# Mutating a minibinder against a bacterial NTPase

The target is an NTPase from a Deltaproteobacteria bacterium.

Target sequence: MKKKIFITGKPRVGKTTLVKKILSSLPGVRVEGFYTEEVREGGRRVGFILKTTSGESFPLASLSGASPYRVGRYRVFLDGLDEVVRRMEESRGEADLLVIDEVGKMECFSETFVKFVRALLESEETVLLGTVALKGSGLIEEVKGHPSVDLVTLTEENREAVSGTLLPRLRRLLEGKGSISS

Starting binder sequence: MEEVFDWLEEIAKKYSEEMEKAVKFLRSVYENPEELEKLPEETRKELKEMLEELREIADTGKPSNDLKDNIEFIVQDLEEMVKYALKKKEEEEQ

Predicted starting complex, target first:
């Protein structure tokens, strides 16, 4: 059974919502990771933040600021992401489940992040629930094609079916990990 | 600016139906003075600046698939910005 589950799909199809729903159904599981969330002012999108599973927030992108990294109108800031990755690396041995939302164009500017994800894909012990951009190159395509990855395409039509399938699979992975660890 | 929109439509045609719709929408607003004047000055400026940036890209030749993905993101984000501004304007006039 593959230990890395990645959800892909069009922007705003509900990938982050699904990840959060699944995690809310796994009480007692030690989770480390982050979500990428939009920042809006009066309904207008003005940036993106990283929000860790422990509740801390770090800037990821904004309409303003100095950065050599850019996606569309947004300047991308790597310091926060690099810090989140360092914390995940330090705590991964104590975590039951790692969460990465999202392996996307902005996140992939960070060499630290790219190296970290690649290491997770090669790990036989890591259980990972993530999201990956529908379109992209480099690491984005590596994730979607990696032999250790079970890739699930989320659509508006299959949302409930995917939720009903993923949760039991993830429970089995986590139970197997706990049995081995005990 | 007509050349930029022609180029964007050509790129989108066999690449992304969603991008093609967004390009056509942006064109319909930009080429209609009555619609364009409904946008706040800051929105018009940003729309023009991003379209000029896309024009510079067009002058360098045919884009790679990676560049097409970035162009699609820009176009869709501009579509959202313009639609939001037009909706806000309509609400203020109610």
């Amino acid at each position: 059974m593959k230990k890395k589950i990645f959800i892909t799909g069009k922007p705003r199809v509900g990938k982050t919502t699904l990840v959060k729903k699944i995690l809310s159904s796994l009480p007692g599981v030690r989770v480390e990771g982050f979500y990428t969330e939009e920042v809006r002012e009066g309904g207008r999108r003005v940036g993106f933040i990283l929000k860790t599973t422990s509740g801390e927030s770090f800037p990821l992108a904004s309409l303003s600021g100095a950065s050599p990294y850019r996606v569309g109108r947004y300047r991308v800031f790597l310091d926060g992401l690099d810090e989140v990755v360092r914390r995940m690396e330090e705590s991964r041995g104590e975590a039951d489940l790692l969460v990465i939302d999202e392996v996307g164009k902005m996140e992939c500017f960070s060499e630290t992040f790219v190296k970290f994800v690649r290491a997770l894909l090669e790990s036989e012990e890591t259980v990972l629930l993530g999201t990956v951009a529908l379109k992209g190159s480099g690491l984005i395509e590596e994730v979607k094609g990696h032999p250790s990855v079970d890739l699930v395409t989320l659509t508006e039509e299959n949302r409930e079916a995917v939720s009903g399938t993923l949760l039991p699979r993830l429970r089995r992975l986590l139970e197997g990990k706990g049995s081995i660890s005990s | 600016m007509e050349e930029v929109f022609d180029w964007l439509e050509e790129i989108a045609k066999k690449y992304s139906e969603e991008m093609e719709k967004a390009v056509k929408f942006l064109r319909s607003v930009y080429e209609n003075p009555e619609e364009l004047e409904k946008l706040p000055e800051e929105t018009r400026k940003e729309l023009k600046e991003m379209l000029e940036e896309l024009r510079e890209i067009a002058d360098t030749g045919k884009p790679s698939n990676d560049l097409k993905d970035n162009i699609e993101f820009i176009v869709q984000d501009l579509e959202e910005m313009v639609k939001y501004a037009l909706k806000k304007k309509e609400e203020e006039e109610q």

All structures and effects on binding here are a prediction model's plausible guesses, not measurements.

## F73M

Binder F73, in helix 5, rests against target V71, G72 and Y74. Replacing it with methionine is predicted to be harmless but no help, so phenylalanine stays. Methionine loses G72 yet still reaches V71 and Y74, suggesting that a flexible hydrophobic chain can cover much the same patch.

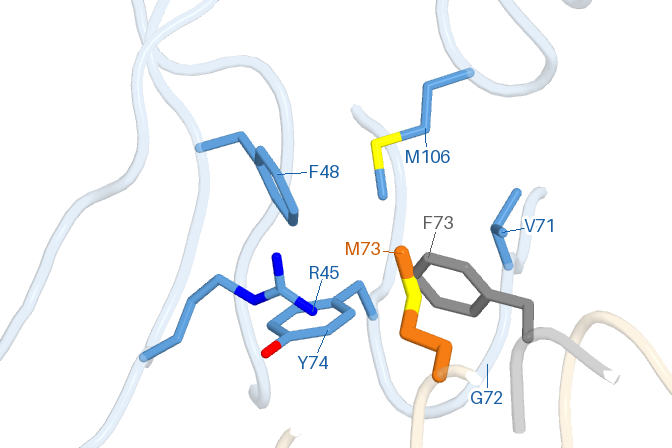
F73M, with the old side chain in gray, the new one in orange, and target residues including V71, G72 and Y74 in blue. Each close-up shows one of several predicted models, with close polar atoms joined by dashes; the text follows the consensus of the predictions, so the two can differ.

## E18I

In helix 2, binder E18 lies against target K10 and forms a salt bridge with it. Isoleucine here is predicted to diminish binding and is dropped. The binder can no longer be placed reliably, perhaps because a hydrocarbon side chain cannot pair with the lysine's charge.

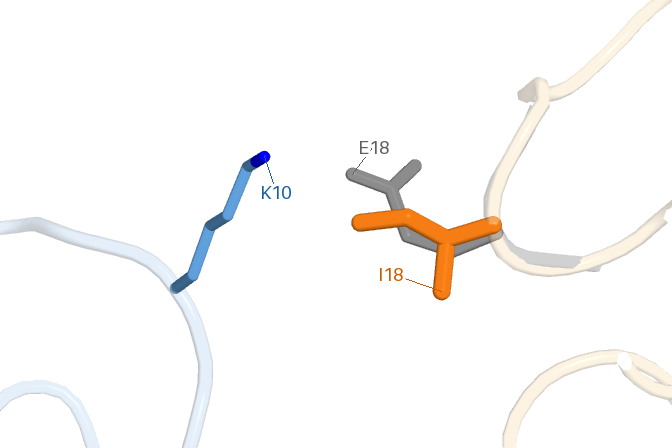
E18I beside target K10.

## E80D

This mutation shortens binder E80, a helix 5 residue that forms salt bridges with target R12, R40 and R45. The modelled interface improves greatly, making this the best design so far.

D80 keeps R12 and R40 but releases R45, which now hydrogen-bonds to binder Q76. Binder F73 also gains contact with target F48. The shorter acid may let the helix settle more snugly.

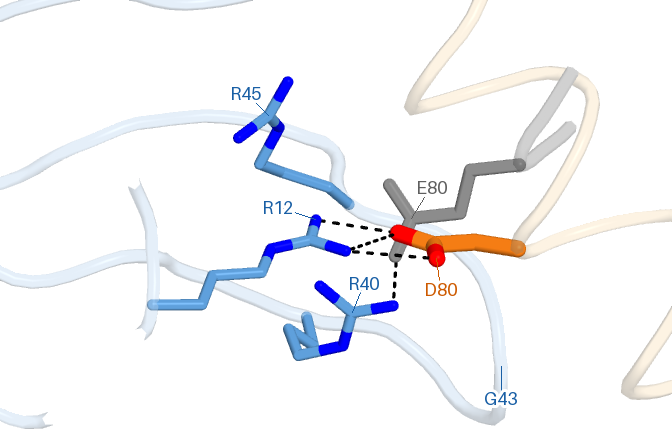
E80D among target R12, R40 and R45.

## N65Q, N70D and F73Y

These mutations all fall in helix 5. Binder N65 has no lasting target contact, N70 touches target V71 and G72 and hydrogen-bonds to the G72 backbone, and F73 sits against target F48, V71, Y74 and M106. The combination is predicted to boost binding and is carried forward.

Q65 remains free, D70 keeps G72 but loses V71, and Y73 has the same neighbours as phenylalanine. These contacts do not explain the gain. Extra negative charge may suit this basic surface, but no single mutation can take the credit.

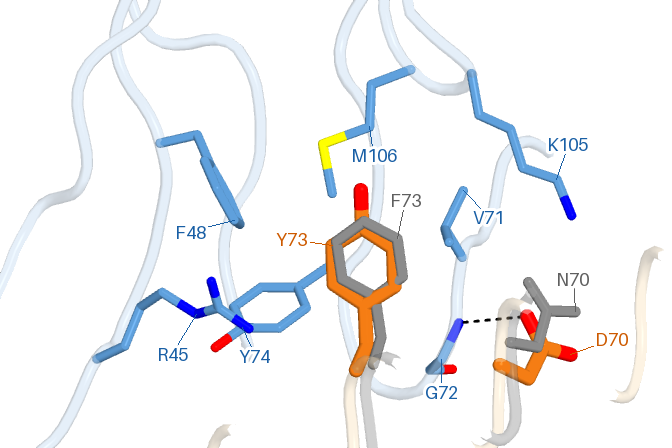
F73Y and N70D with target F48, V71, G72, Y74 and M106.

## Y15L

Binder Y15, in helix 1, leans on target K135 and makes a backbone hydrogen bond to it. With leucine, the modelled interface is essentially as good as before, and tyrosine is retained. The hydrogen bond survives while the packing goes, so the ring's contact probably adds little.

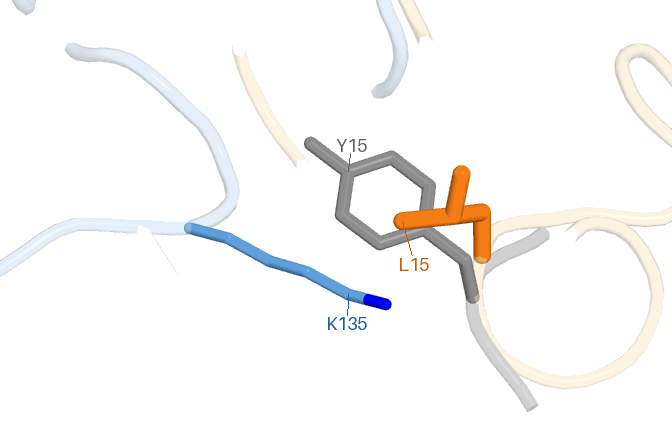
Y15L next to target K135.

## D69I

Isoleucine replaces binder D69, which sits in helix 5 against target K105 and forms a salt bridge with it. The mutation is predicted to stabilize the complex and joins the best design so far.

I69 still touches K105, while binder D70 takes over the salt bridge and gains contact with target V71. The lysine's aliphatic stem apparently gets a hydrophobic neighbour while its charged tip still has a partner.

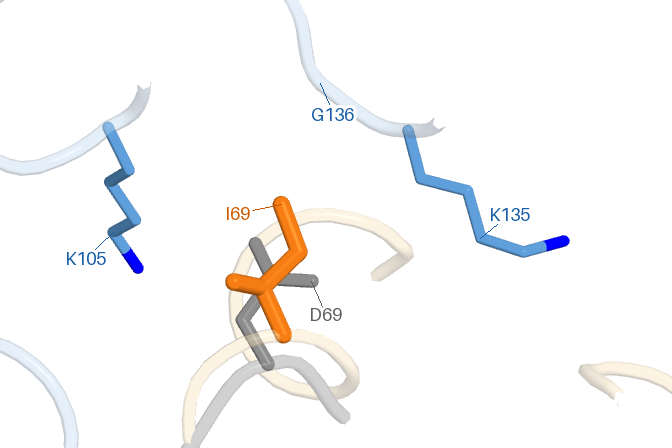
D69I with target K105, K135 and G136.

## Y15K

Binder Y15, with its packing and backbone hydrogen bond to target K135, now becomes lysine. This is predicted to be very harmful and is not kept.

K15 finds no stable partner, and the interface rearranges. Binder E18 loses its salt bridge to target K10, and binder E46 and M50 lose contacts with target R73, although new salt bridges form elsewhere. Since leucine is tolerated, the likely trouble is a positive charge near K135 rather than the missing ring.

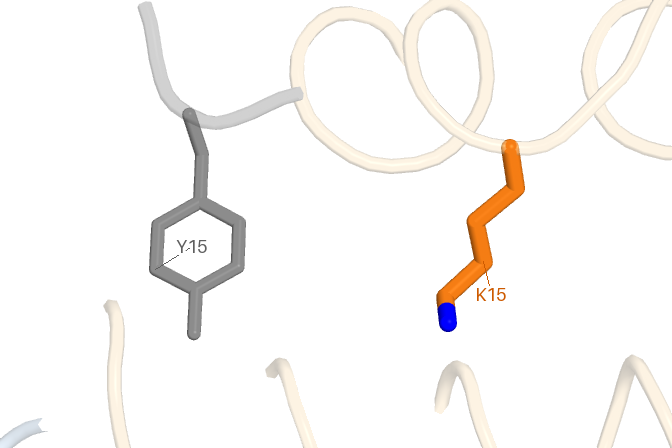
Y15K, with the old binder laid onto the new pose and no target residue near enough to draw.

## E18D, E46P and E53I

Each of these binder glutamates makes salt bridges: E18 with target K10 and, in helix 4, E46 with target R44 and R73 and E53 with R73. The modelled interface deteriorates sharply, and the variant is discarded.

D18 disengages, P46 only grazes R44, and I53 touches R73 without pairing its charge. Binder Y15 shifts from target K135 to P11. Proline may distort the helix, compounding the lost charges, but the effects cannot be separated.

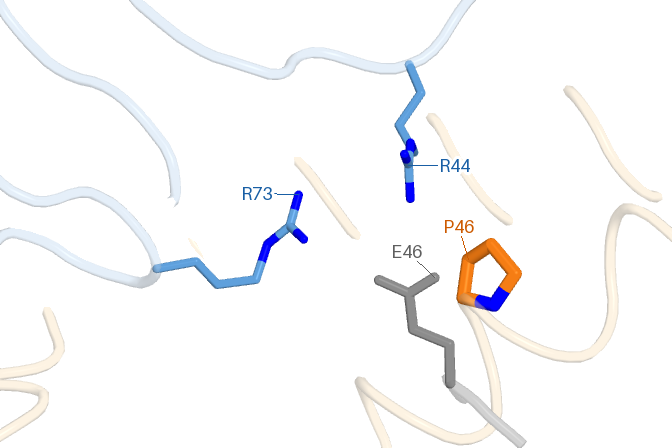
E46P near target R44 and R73.

## D66Y, Q76S and D80T

Along helix 5, binder D66 holds target K105 through packing, a salt bridge and a backbone hydrogen bond. Binder Q76 hydrogen-bonds to target R45, and binder D80 pairs with target R12 and R40. Together, the mutations are predicted to impair binding and are left behind.

Y66 stays on K105 and reaches target S137 but loses the salt bridge. S76 merely brushes R12 and R45, and T80 offers just a hydrogen bond to R12. Removing acids from this basic surface is a plausible cause.

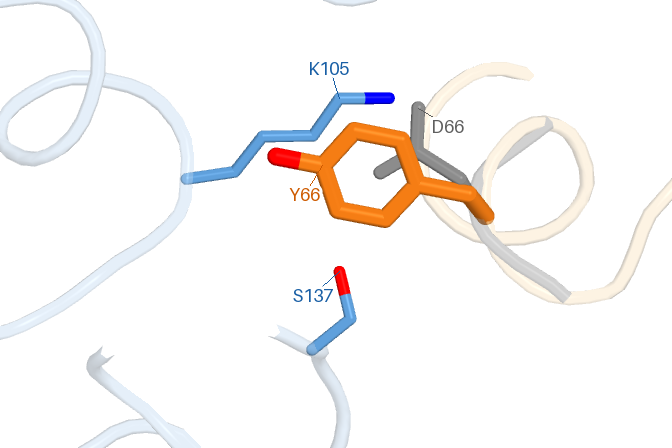
D66Y with target K105 and S137.

## E18D

Here binder E18, the partner of target K10, is shortened on its own. The mutation is predicted to be harmless, though without benefit, so glutamate remains. Aspartate preserves both the packing and the salt bridge. Set beside E18I, this suggests that charge matters more than length, and that E18D alone does not explain the earlier result with E46P and E53I.

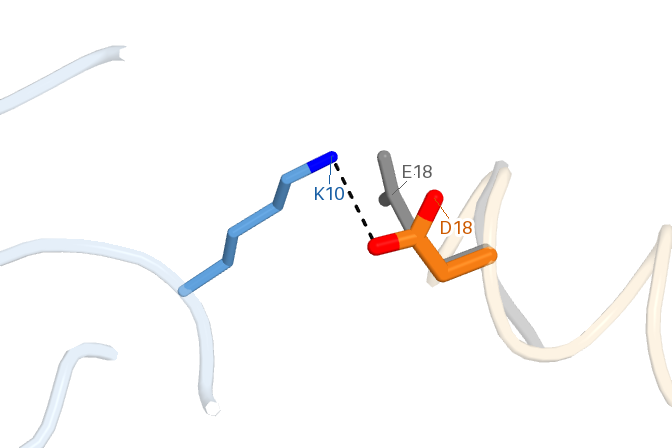
E18D beside target K10.

## E46Y, D80E and M81F

Binder E46 pairs with target R44 and R73, binder D80 pairs with target R12 and R40, and its helix 5 neighbour M81 rests on R44. This variant is predicted to destabilize the complex severely and is set aside.

No dependable binding arrangement emerges, so there are no new contacts to interpret. Reversing the favourable E80D probably contributes, and the aromatic rings may crowd R44.

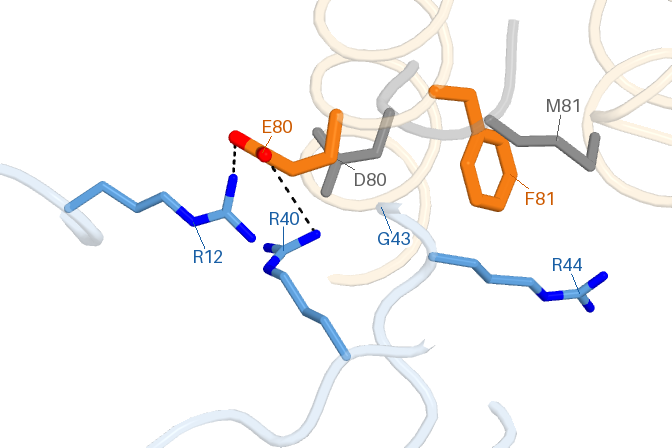
D80E and M81F with target R12, R40 and R44.

## E53N, M81I and Y84W

Binder E53 forms a salt bridge with target R73, binder M81 touches target R44, and binder Y84, further along helix 5, covers target loop residues G42 and G43. The mutations are predicted to diminish binding greatly, and none is kept.

N53 touches R73 without a salt bridge, I81 scarcely reaches R44, and W84 leaves the glycines for R44. Binder Y15 and E18 also lose their bonds to the target. The lost charge and altered shapes may together shift the binder.

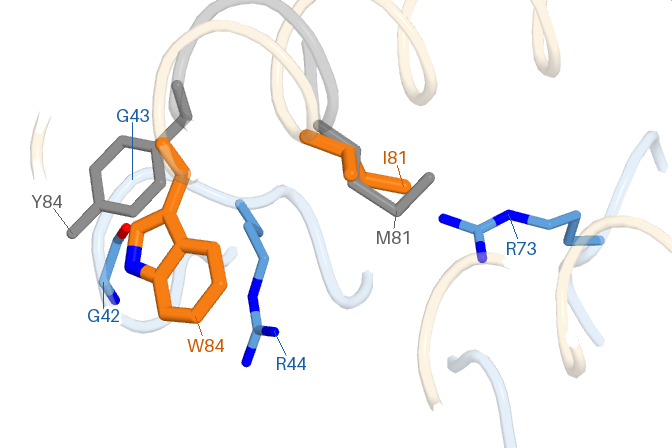
Y84W and M81I with target G42, G43, R44 and R73.

## E46D, D70T and I74T

Binder E46 bridges target R44 and R73. In helix 5, binder D70 engages target V71, the G72 backbone and K105, while binder I74 lies over target G72 and R73. The modelled interface deteriorates markedly, so the best design so far stands.

D46 holds only R44, T70 keeps only its packing against G72, and T74 loses touch with the target. Reduced reach, lost charge and a smaller hydrophobic surface could each contribute.

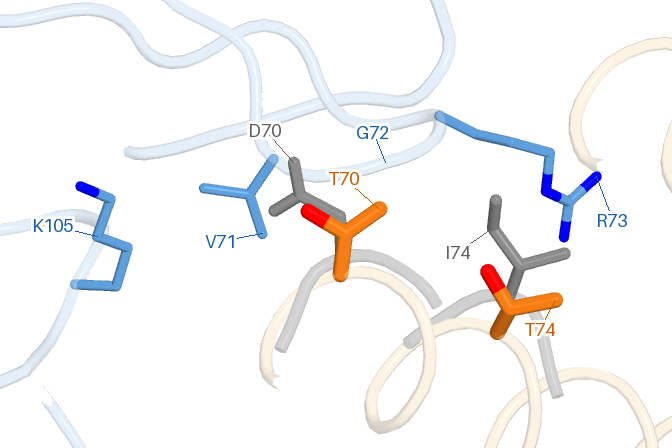
D70T and I74T with target V71, G72, R73 and K105.

## D77S

Binder D77, in helix 5, nestles against target R45 and Y74, making a salt bridge to the arginine and a hydrogen bond to the tyrosine. Serine is predicted to impair binding severely and is rejected. The model finds no convincing placement for the binder. A short, neutral side chain presumably cannot serve both partners as the carboxylate does.

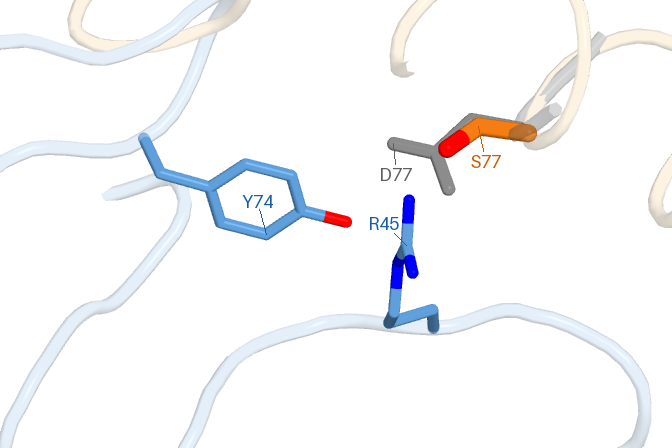
D77S laid onto the earlier design's pose, with target R45 and Y74.

## K48L, Q76F and D80E

Binder K48, in helix 4, has no persistent target contact, whereas binder Q76 hydrogen-bonds to target R45 and binder D80 pairs with target R12 and R40. The combination is predicted to be very harmful and is not adopted.

The binder's position becomes uncertain. The longer acid is again a suspect, and phenylalanine cannot replace glutamine's hydrogen bond, but this variant isolates neither effect.

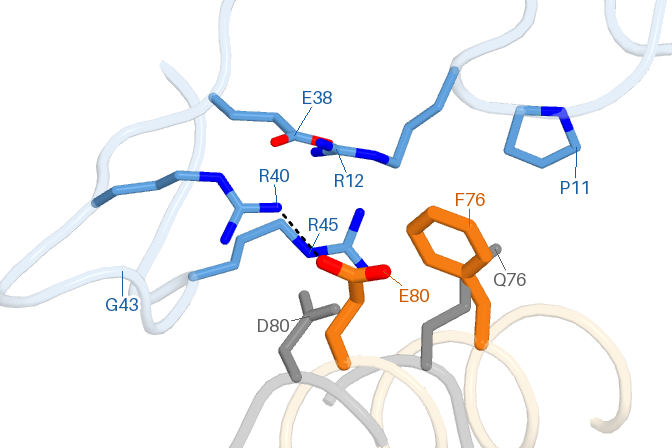
Q76F and D80E with target P11, R12, R40 and R45.

## The final design

The best design overall is the variant that adds D69I to E80D, N65Q, N70D and F73Y. Together these mutations are predicted to improve binding greatly over the start, and the interface is modelled with confidence.

Final binder sequence: MEEVFDWLEEIAKKYSEEMEKAVKFLRSVYENPEELEKLPEETRKELKEMLEELREIADTGKPSQDLKIDIEYIVQDLEDMVKYALKKKEEEEQ

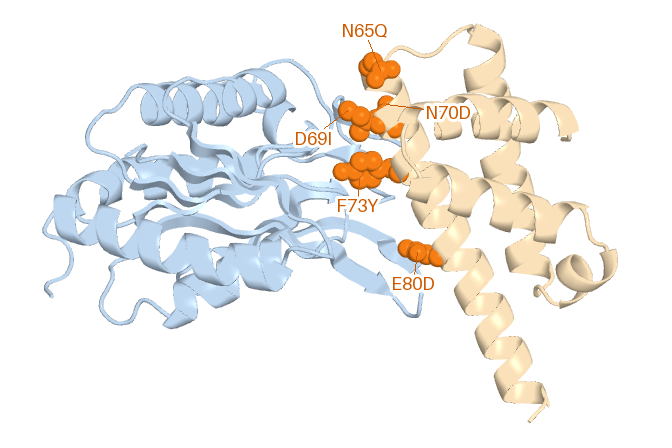
The final complex, with the target in pale blue, the binder in pale orange and the mutated side chains as orange spheres.

## What this target wants

The predictions favor an acidic binder face against the target's arginines and lysines, with helix 5 carrying most of the interface. The clearest preferences are aspartate at binder position 77 for target R45 and Y74, aspartate over glutamate at binder position 80 for target R12 and R40, and either acid at binder position 18 for target K10.

They also favor hydrophobic contacts among those charges: isoleucine at binder position 69, with binder D66 and D70 pairing with target K105, and an aromatic ring or methionine at binder position 73 against target V71 and Y74. Binder E46, E53, I74, Q76, M81 and Y84 seem worth keeping, though that evidence comes only from combined mutations.

The changes to avoid, in these models, are lysine at binder position 15, probably proline within helix 4, and removal of a salt-bridging acid unless a neighbour can take over its partner.